# Reshaping a minibinder against a barstar domain

The binder covers a largely acidic surface, where aspartates and glutamates surround a nonpolar patch of proline, tryptophan and valine. The target is a barstar (barnase inhibitor) domain-containing protein from Candidatus Accumulibacter. All structures and outcomes here are computed, not measured.

Target sequence: MTQKNLQALLEDSRQAGIYALPHGDRLALRDAAEAAGFACFEADLGDCDQIEGVLTRLGRQFGFPEWYGNNFDALKDCLSDISWREEPGYLLILSRADTLQLANADAFRTLNEVFAAAIDAWRSQDVPMWIVYDFQADGLATLPTLE

Starting binder: MLSREYLRLLKEFLREVVLERYEKNFKISESQAKEMAKIVEEVKEADDNEDFLDKLVKKIKSDPEFRHLPEDQLRSKLRALMRIARIRVNRRLQ

Co-folded model of the target and the binder:
């Protein structure tokens, strides 16, 4: 897959969503997003087996404003209105979130519901937000392969 | 058809975004960025956001200062900046 083709995919707000990339080249994905002018955020959740730790880590790693209250409602608000970093699109890469999925599947499901709501809010404005896990999470599609 | 109010705000914010982001997006001088921002005002009507982009690209490519910019790259970069401008429009209209 060429960087130009991957960039075109990322820029399509209709295809944006939550995906798994267990064996893919995350550096190529990040490079394509940066070429598109996207804001790129990364968080490693490998030592977070409780949702409270995940919410705190996301706020720190994504640079949320100080008013972020480390809860699902605050997460949804911060992801749905990134006024402190306006860009034509957003790529969030989450590493080792299988720790949370194994420890608390219900919290992992709720986390992804919040992510989906934020993605839908941006899609209604024709702005793509992509959230990508580094493992094959149950119920999530794998990022499409372009040939 | 874009309404007069929507179009006015879109042009206002797109001019701002061009002046904020020109170095990274176009590799042009500040003087050239100011000229590009003035061209944004020359689009008087548009049926929708894509029609606005098409008209803007055509006007910019007609200017000798910008004739050398590859059209596909210009269109892609302006589309990205328009997304930022539209976020600001939507926020203003709420």
């Amino acid at each position: 897959m060429t960087q130009k083709n991957l960039q075109a995919l990322l820029e399509d707000s209709r295809q944006a969503g939550i995906y798994a990339l267990p064996h893919g080249d995350r550096l190529a994905l990040r490079d394509a997003a940066e070429a598109a002018g996207f804001a790129c955020f990364e968080a490693d959740l490998g030592d977070c087996d409780q949702i409270e730790g995940v919410l705190t880590r996301l706020g720190r790693q994504f640079g949320f404003p100080e008013w972020y209250g480390n809860n699902f409602d605050a997460l949804k608000d911060c992801l749905s209105d990134i006024s402190w970093r306006e860009e034509p699109g957003y790529l969030l890469i989450l590493s080792r979130a299988d720790t949370l999925q194994l420890a608390n599947a219900d919290a992992f499901r709720t986390l992804n519901e919040v992510f989906a709501a934020a993605i839908d809010a941006w899609r209604s404005q024709d702005v793509p937000m992509w959230i990508v896990y580094d493992f094959q999470a149950d119920g999530l599609a794998t990022l499409p392969t372009l040939e | 058809m874009l309404s007069r109010e929507y179009l006015r705000l879109l042009k206002e914010f797109l001019r701002e975004v061009v002046l904020e982001r020109y170095e990274k997006n176009f590799k042009i001088s500040e003087s050239q960025a100011k000229e590009m921002a003035k061209i944004v005002e020359e689009v008087k009507e548009a049926d929708d956001n894509e029609d606005f982009l098409d008209k803007l690209v055509k006007k910019i490519k007609s200017d000798p200062e910008f004739r050398h910019l590859p059209e596909d790259q210009l269109r892609s970069k302006l589309r990205a900046l328009m997304r930022i401008a539209r976020i600001r429009v939507n926020r203003r209209l709420q």

The binder's helix 4 supplies most contacts, with R21 reaching in from helix 1. Every swap below is in the binder.

## Trial 1: K to R at position 77, A to K at 80, I to M at 84

Scoring these swaps suggests much poorer binding, so the starting design stays. On helix 4, K77 grazes target A35, while A80 and I84 rest against target P88. Longer side chains may crowd this area, but the variant has no reliable placement to inspect.

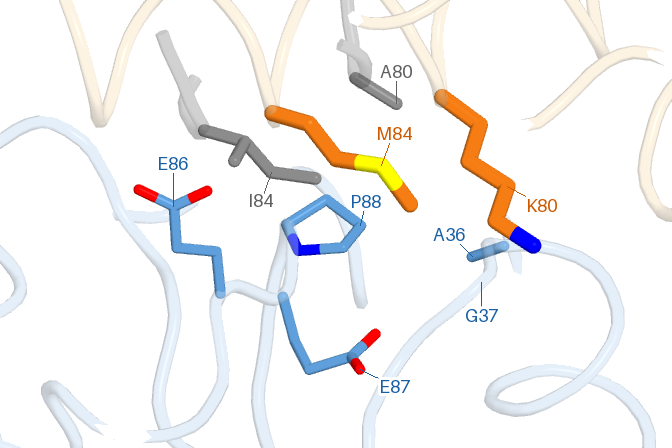
Positions 80 (A to K) and 84 (I to M) near target E87 and P88, with old side chains gray, new ones orange and target residues blue. These views use one predicted model apiece and draw its polar contacts as dashes; the text follows the consensus of the predictions, so the two can differ.

## Trial 2: R to T at position 83

This swap is predicted to strengthen the interaction and is carried forward. On helix 4, R83 bonds to target E11 and D126, whereas threonine keeps only the contact with target P88. Binder R86 trades its D126 salt bridge for hydrogen bonds to the target backbone at Q125 and D126, and binder I84 gains target E86. The shorter side chain may let the helix settle better.

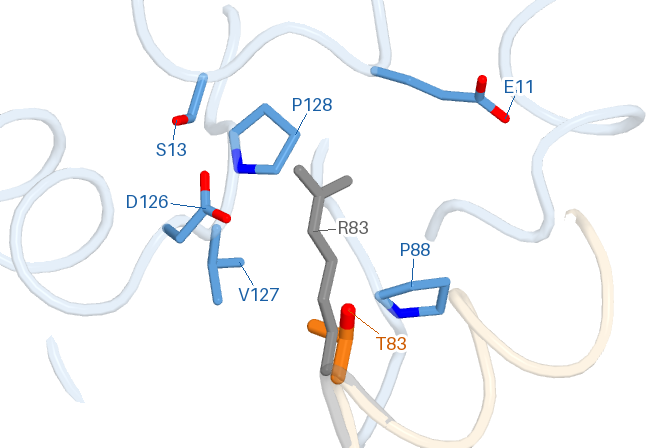
R to T at position 83, near target E11, P88 and D126.

## Trial 3: R to H at position 21, I to L at 84, R to Q at 86

As modeled, this combination greatly impairs binding and is dropped. It removes arginines that grip both sides of the site, around target E87 and D126, and reshapes the side chain against target P88. No dependable complex emerges, so the blame cannot be divided.

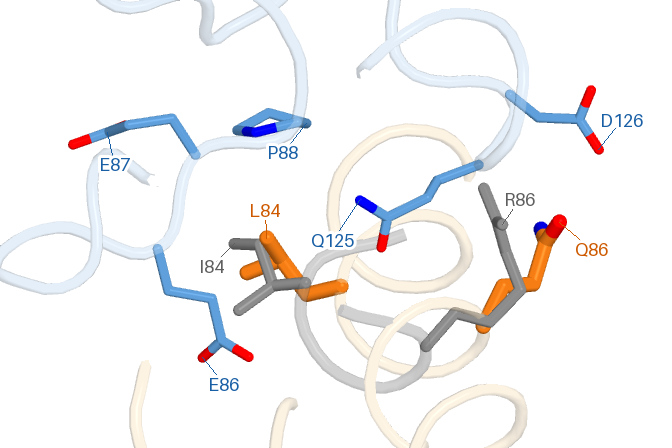
Positions 84 (I to L) and 86 (R to Q) near target P88, Q125 and D126.

## Trial 4: R to K at position 15, D to G at 47, I to L at 87

This variant is predicted to engage the target less strongly than the best design so far and is set aside. Positions 15 (helix 1) and 47 (a loop) make no lasting contact. On helix 4, I87 lies against target W122 and V127, but leucine exchanges W122 for Q125. Binder N90 and R91 also lose bonds, suggesting a disturbed fit.

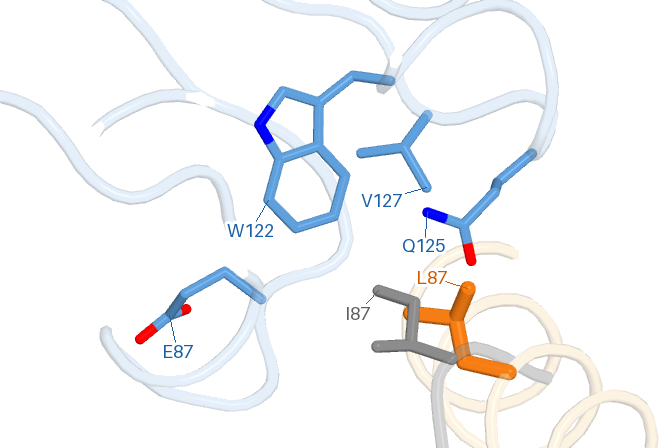
I to L at position 87, near target W122, Q125 and V127.

## Trial 5: R to H at position 21

This swap appears highly detrimental to predicted binding and is not kept. R21 forms a salt bridge with target E87 and a hydrogen bond to the backbone of target E86. Histidine, shorter and mostly neutral, makes neither. Arginine's reach and charge therefore seem important here.

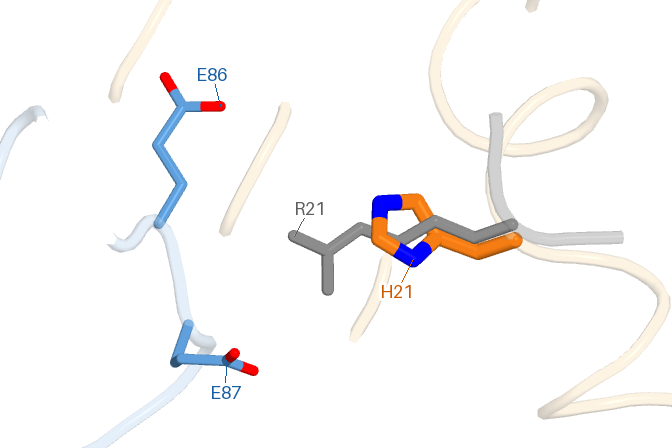
R to H at position 21, near target E86 and E87.

## Trial 6: R to H at position 21, I to V at 87, N to I at 90

These swaps probably leave the modeled binder holding less tightly, and they are dropped. H21 again makes no contact, V87 leaves target W122 and V127 for I82, and I90 on helix 4 touches target Q125 without asparagine's hydrogen bond. The contacts do not explain why the loss is milder than with H21 alone.

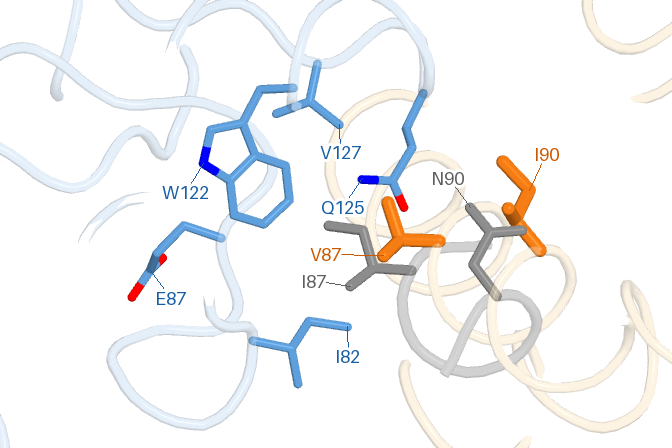
Positions 87 (I to V) and 90 (N to I) near target I82, W122 and Q125.

## Trial 7: T to G at position 83, R to Q at 86, I to V at 87

Scoring suggests far poorer binding, so none is kept. All three shorten helix 4 side chains that contact the target, at P88, D126 and W122 respectively. The complex is too uncertain to show which loss matters.

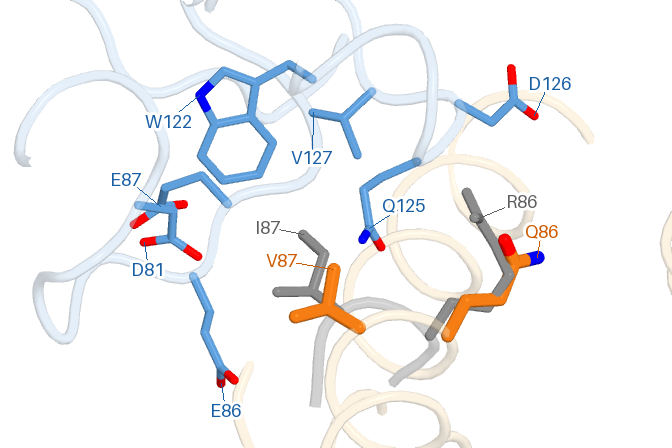
Positions 86 (R to Q) and 87 (I to V) near target W122, D126 and V127.

## Trial 8: R to G at position 21, K to M at 77, R to Q at 91

This set is predicted to weaken the interaction greatly and is discarded. G21 and M77 make no lasting contact. On helix 4, R91 pairs with target D81 and E86, while neutral glutamine only leans on target I82. The binder shifts, plausibly because two charged anchors are gone.

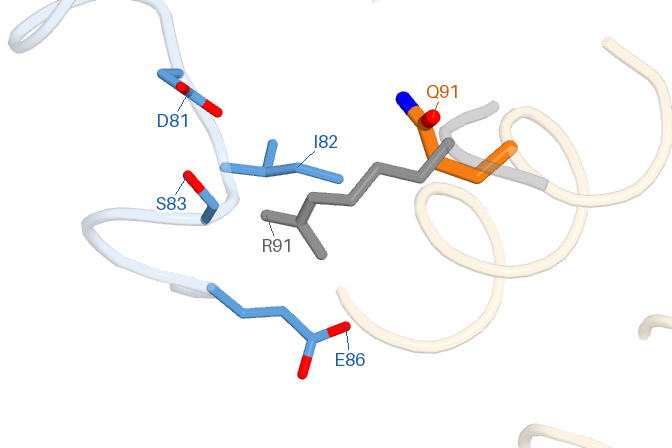
R to Q at position 91, near target D81, I82 and E86.

## Trial 9: I to L at position 87

Modeled alone, this swap leaves binding about the same, and isoleucine stays. Leucine keeps target W122 and V127 and adds Q125, but binder N90 loses its hydrogen bond and binder R91 its bridge to target D81. Gains and losses may cancel.

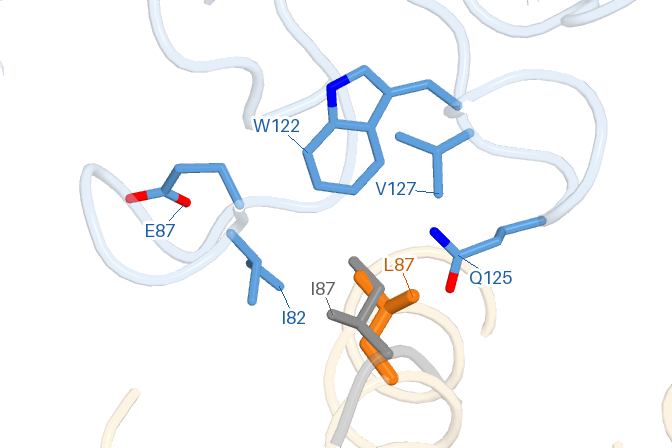
I to L at position 87, near target W122, Q125 and V127.

## Trial 10: K to G at position 27, A to G at 80, I to V at 84

This variant is predicted to engage the target more strongly and becomes the best design so far. Loop position 27 makes no contact, G80 only brushes target P88, and V84 keeps isoleucine's contacts with target E86, E87 and P88. Less bulk may suit this ridge, though no swap is isolated and no new contact explains the gain.

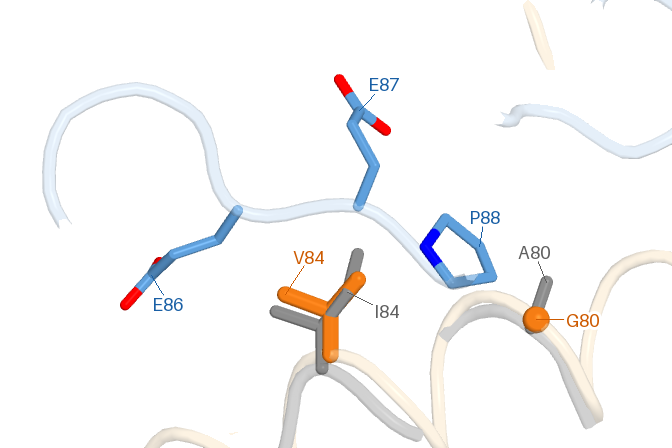
Positions 80 (A to G) and 84 (I to V) near target E86, E87 and P88.

## Trial 11: V to L at position 84, N to Y at 90, R to Y at 91

These swaps appear very harmful to predicted binding and are dropped. L84 keeps valine's partners, but Y90 loses the hydrogen bond to target Q125, and Y91 trades both salt bridges for contact with target I82. Uncharged rings seem poor substitutes on this polar rim.

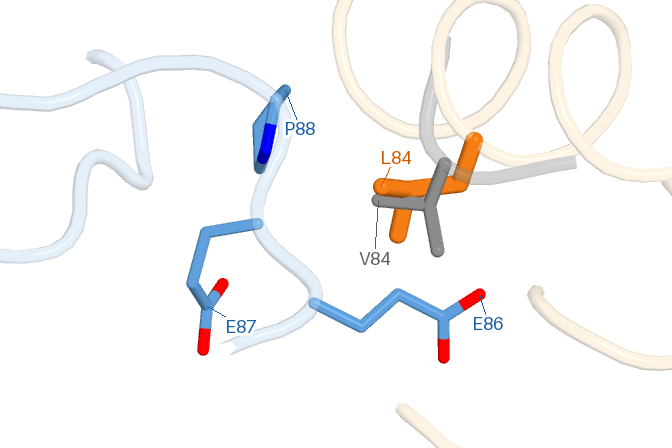
V to L at position 84, near target E86, E87 and P88.

## Trial 12: V to I at position 84, R to Y at 86, R to K at 91

The modeled binder probably holds far less tightly, so the swaps are discarded. I84 restores a residue tolerated earlier, casting suspicion on the two lost arginines. Lysine keeps the charge but lacks arginine's broad hydrogen-bonding head. Without a trustworthy complex, this remains conjecture.

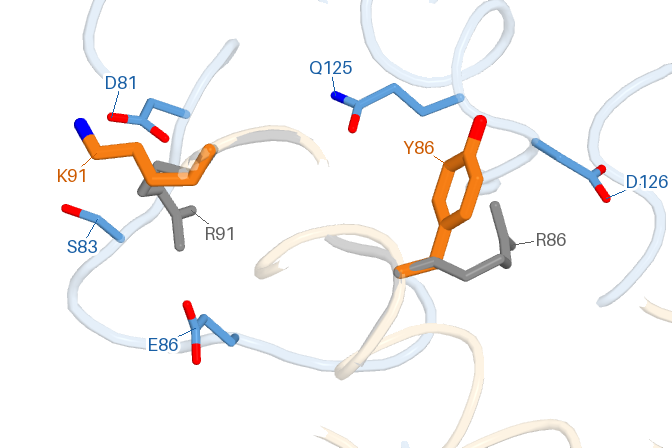
Positions 86 (R to Y) and 91 (R to K), laid onto the earlier design's pose, near target D81, E86 and D126.

## Trial 13: K to V at position 77, V to R at 84, R to Y at 91

Scoring suggests much poorer binding, and nothing carries forward. R84 may be too bulky beside target P88, and Y91 cannot form salt bridges with target D81 and E86. The binder's placement is too uncertain to confirm either idea.

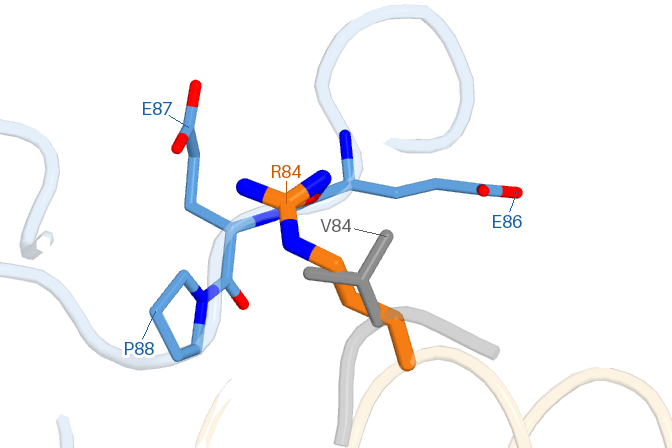
V to R at position 84, near target E86, E87 and P88.

## Trial 14: I to L at position 87

In the design carrying G80 and V84, this swap is predicted to weaken the interaction and is not kept. Binder N90 and R91 lose bonds as in trial 9, but now leucine also loses target W122, touching I82, Q125 and V127 instead. That may explain why the same swap fares differently.

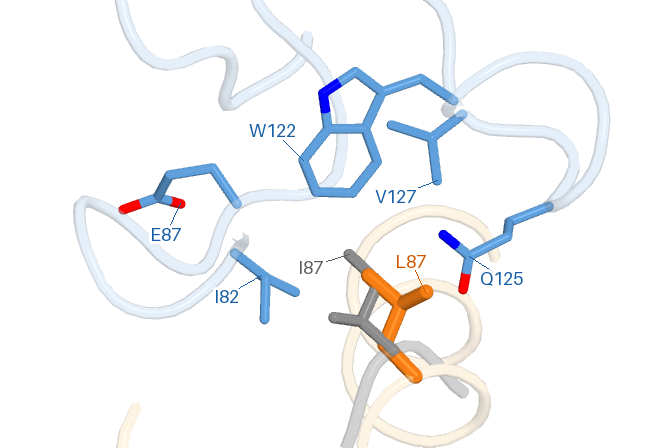
I to L at position 87, near target I82, W122 and V127.

## Trial 15: E to D at position 45, D to G at 47, N to K at 49

As modeled, these swaps enhance binding, and all are carried forward. Loop positions 45 and 47 stay clear of the target. On helix 3, N49 makes no contact, but lysine reaches target D126 and forms a salt bridge. That is the likeliest cause, though it is not tested alone.

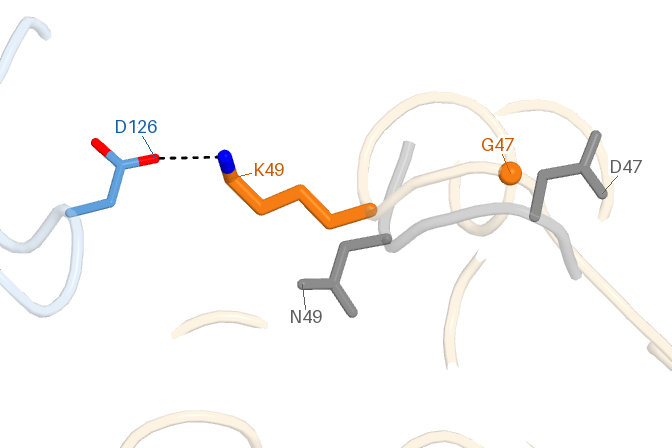
Positions 47 (D to G) and 49 (N to K), with target D126.

## Trial 16: K to S at position 11, D to N at 63, K to Q at 77

This variant is predicted to bind about as strongly as the best design so far, which stays. Positions 11 (helix 1) and 63 (a loop) are off the interface, and Q77 gives up only a faint touch on target A35.

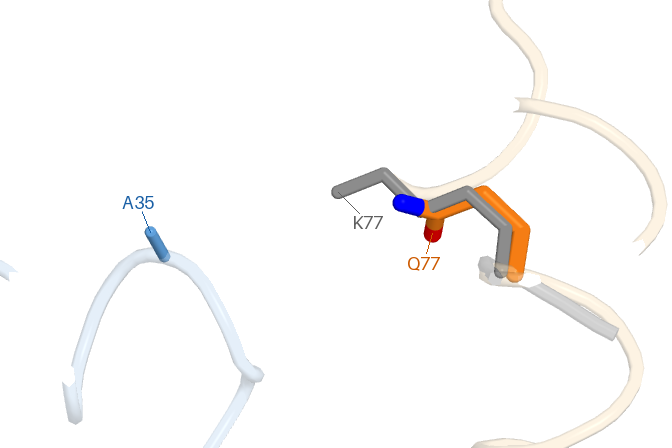
K to Q at position 77, near target A35.

## Trial 17: L to Q at position 10, K to A at 59, I to L at 87

These swaps appear detrimental to predicted binding and are dropped. Positions 10 (helix 1) and 59 (helix 3) make no contact. L87 again misses target W122, and binder N90 loses target Q125. New salt bridges elsewhere apparently do not compensate.

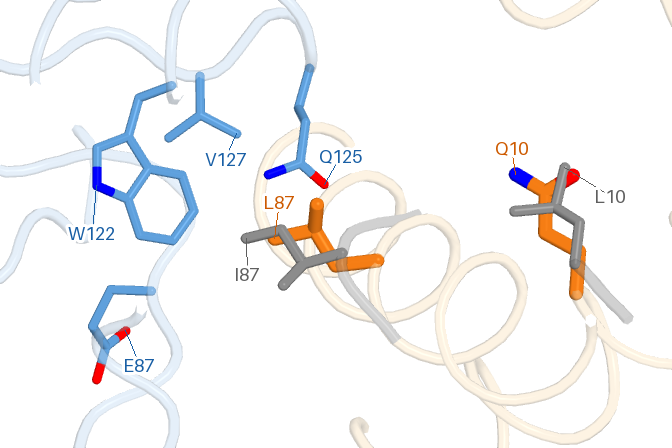
Positions 10 (L to Q) and 87 (I to L), with target W122, Q125 and V127.

## What this target wants

The overall best design comes from trial 15 and also carries the swaps of trials 2 and 10. It is predicted to bind far better than the start, with a confidently modeled interface.

Final binder: MLSREYLRLLKEFLREVVLERYEKNFGISESQAKEMAKIVEEVKDAGDKEDFLDKLVKKIKSDPEFRHLPEDQLRSKLRGLMTVARIRVNRRLQ

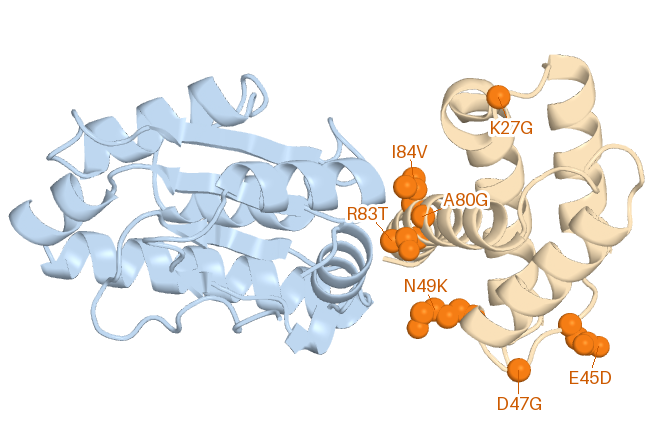
The final complex, with the target pale blue, the binder pale orange and side chains that differ from the start as orange spheres.

The predictions favor long, positive side chains around the acidic rim: binder R21 at target E87, R91 at D81 and E86, R86 at the backbone of Q125 and D126, and probably K49 at D126. Binder R88 also pairs with target E86 but is never varied.

Near target P88, they favor compact binder residues: T83, with G80 and V84 supported only as part of a group. Binder I87 suits target W122 and V127, and N90 offers target Q125 a hydrogen bond.

They disfavor histidine at binder position 21 and find no benefit in leucine at 87. Replacing R86 or R91, or adding bulk at 80 or 84, also looks risky, though that evidence comes only from combined swaps.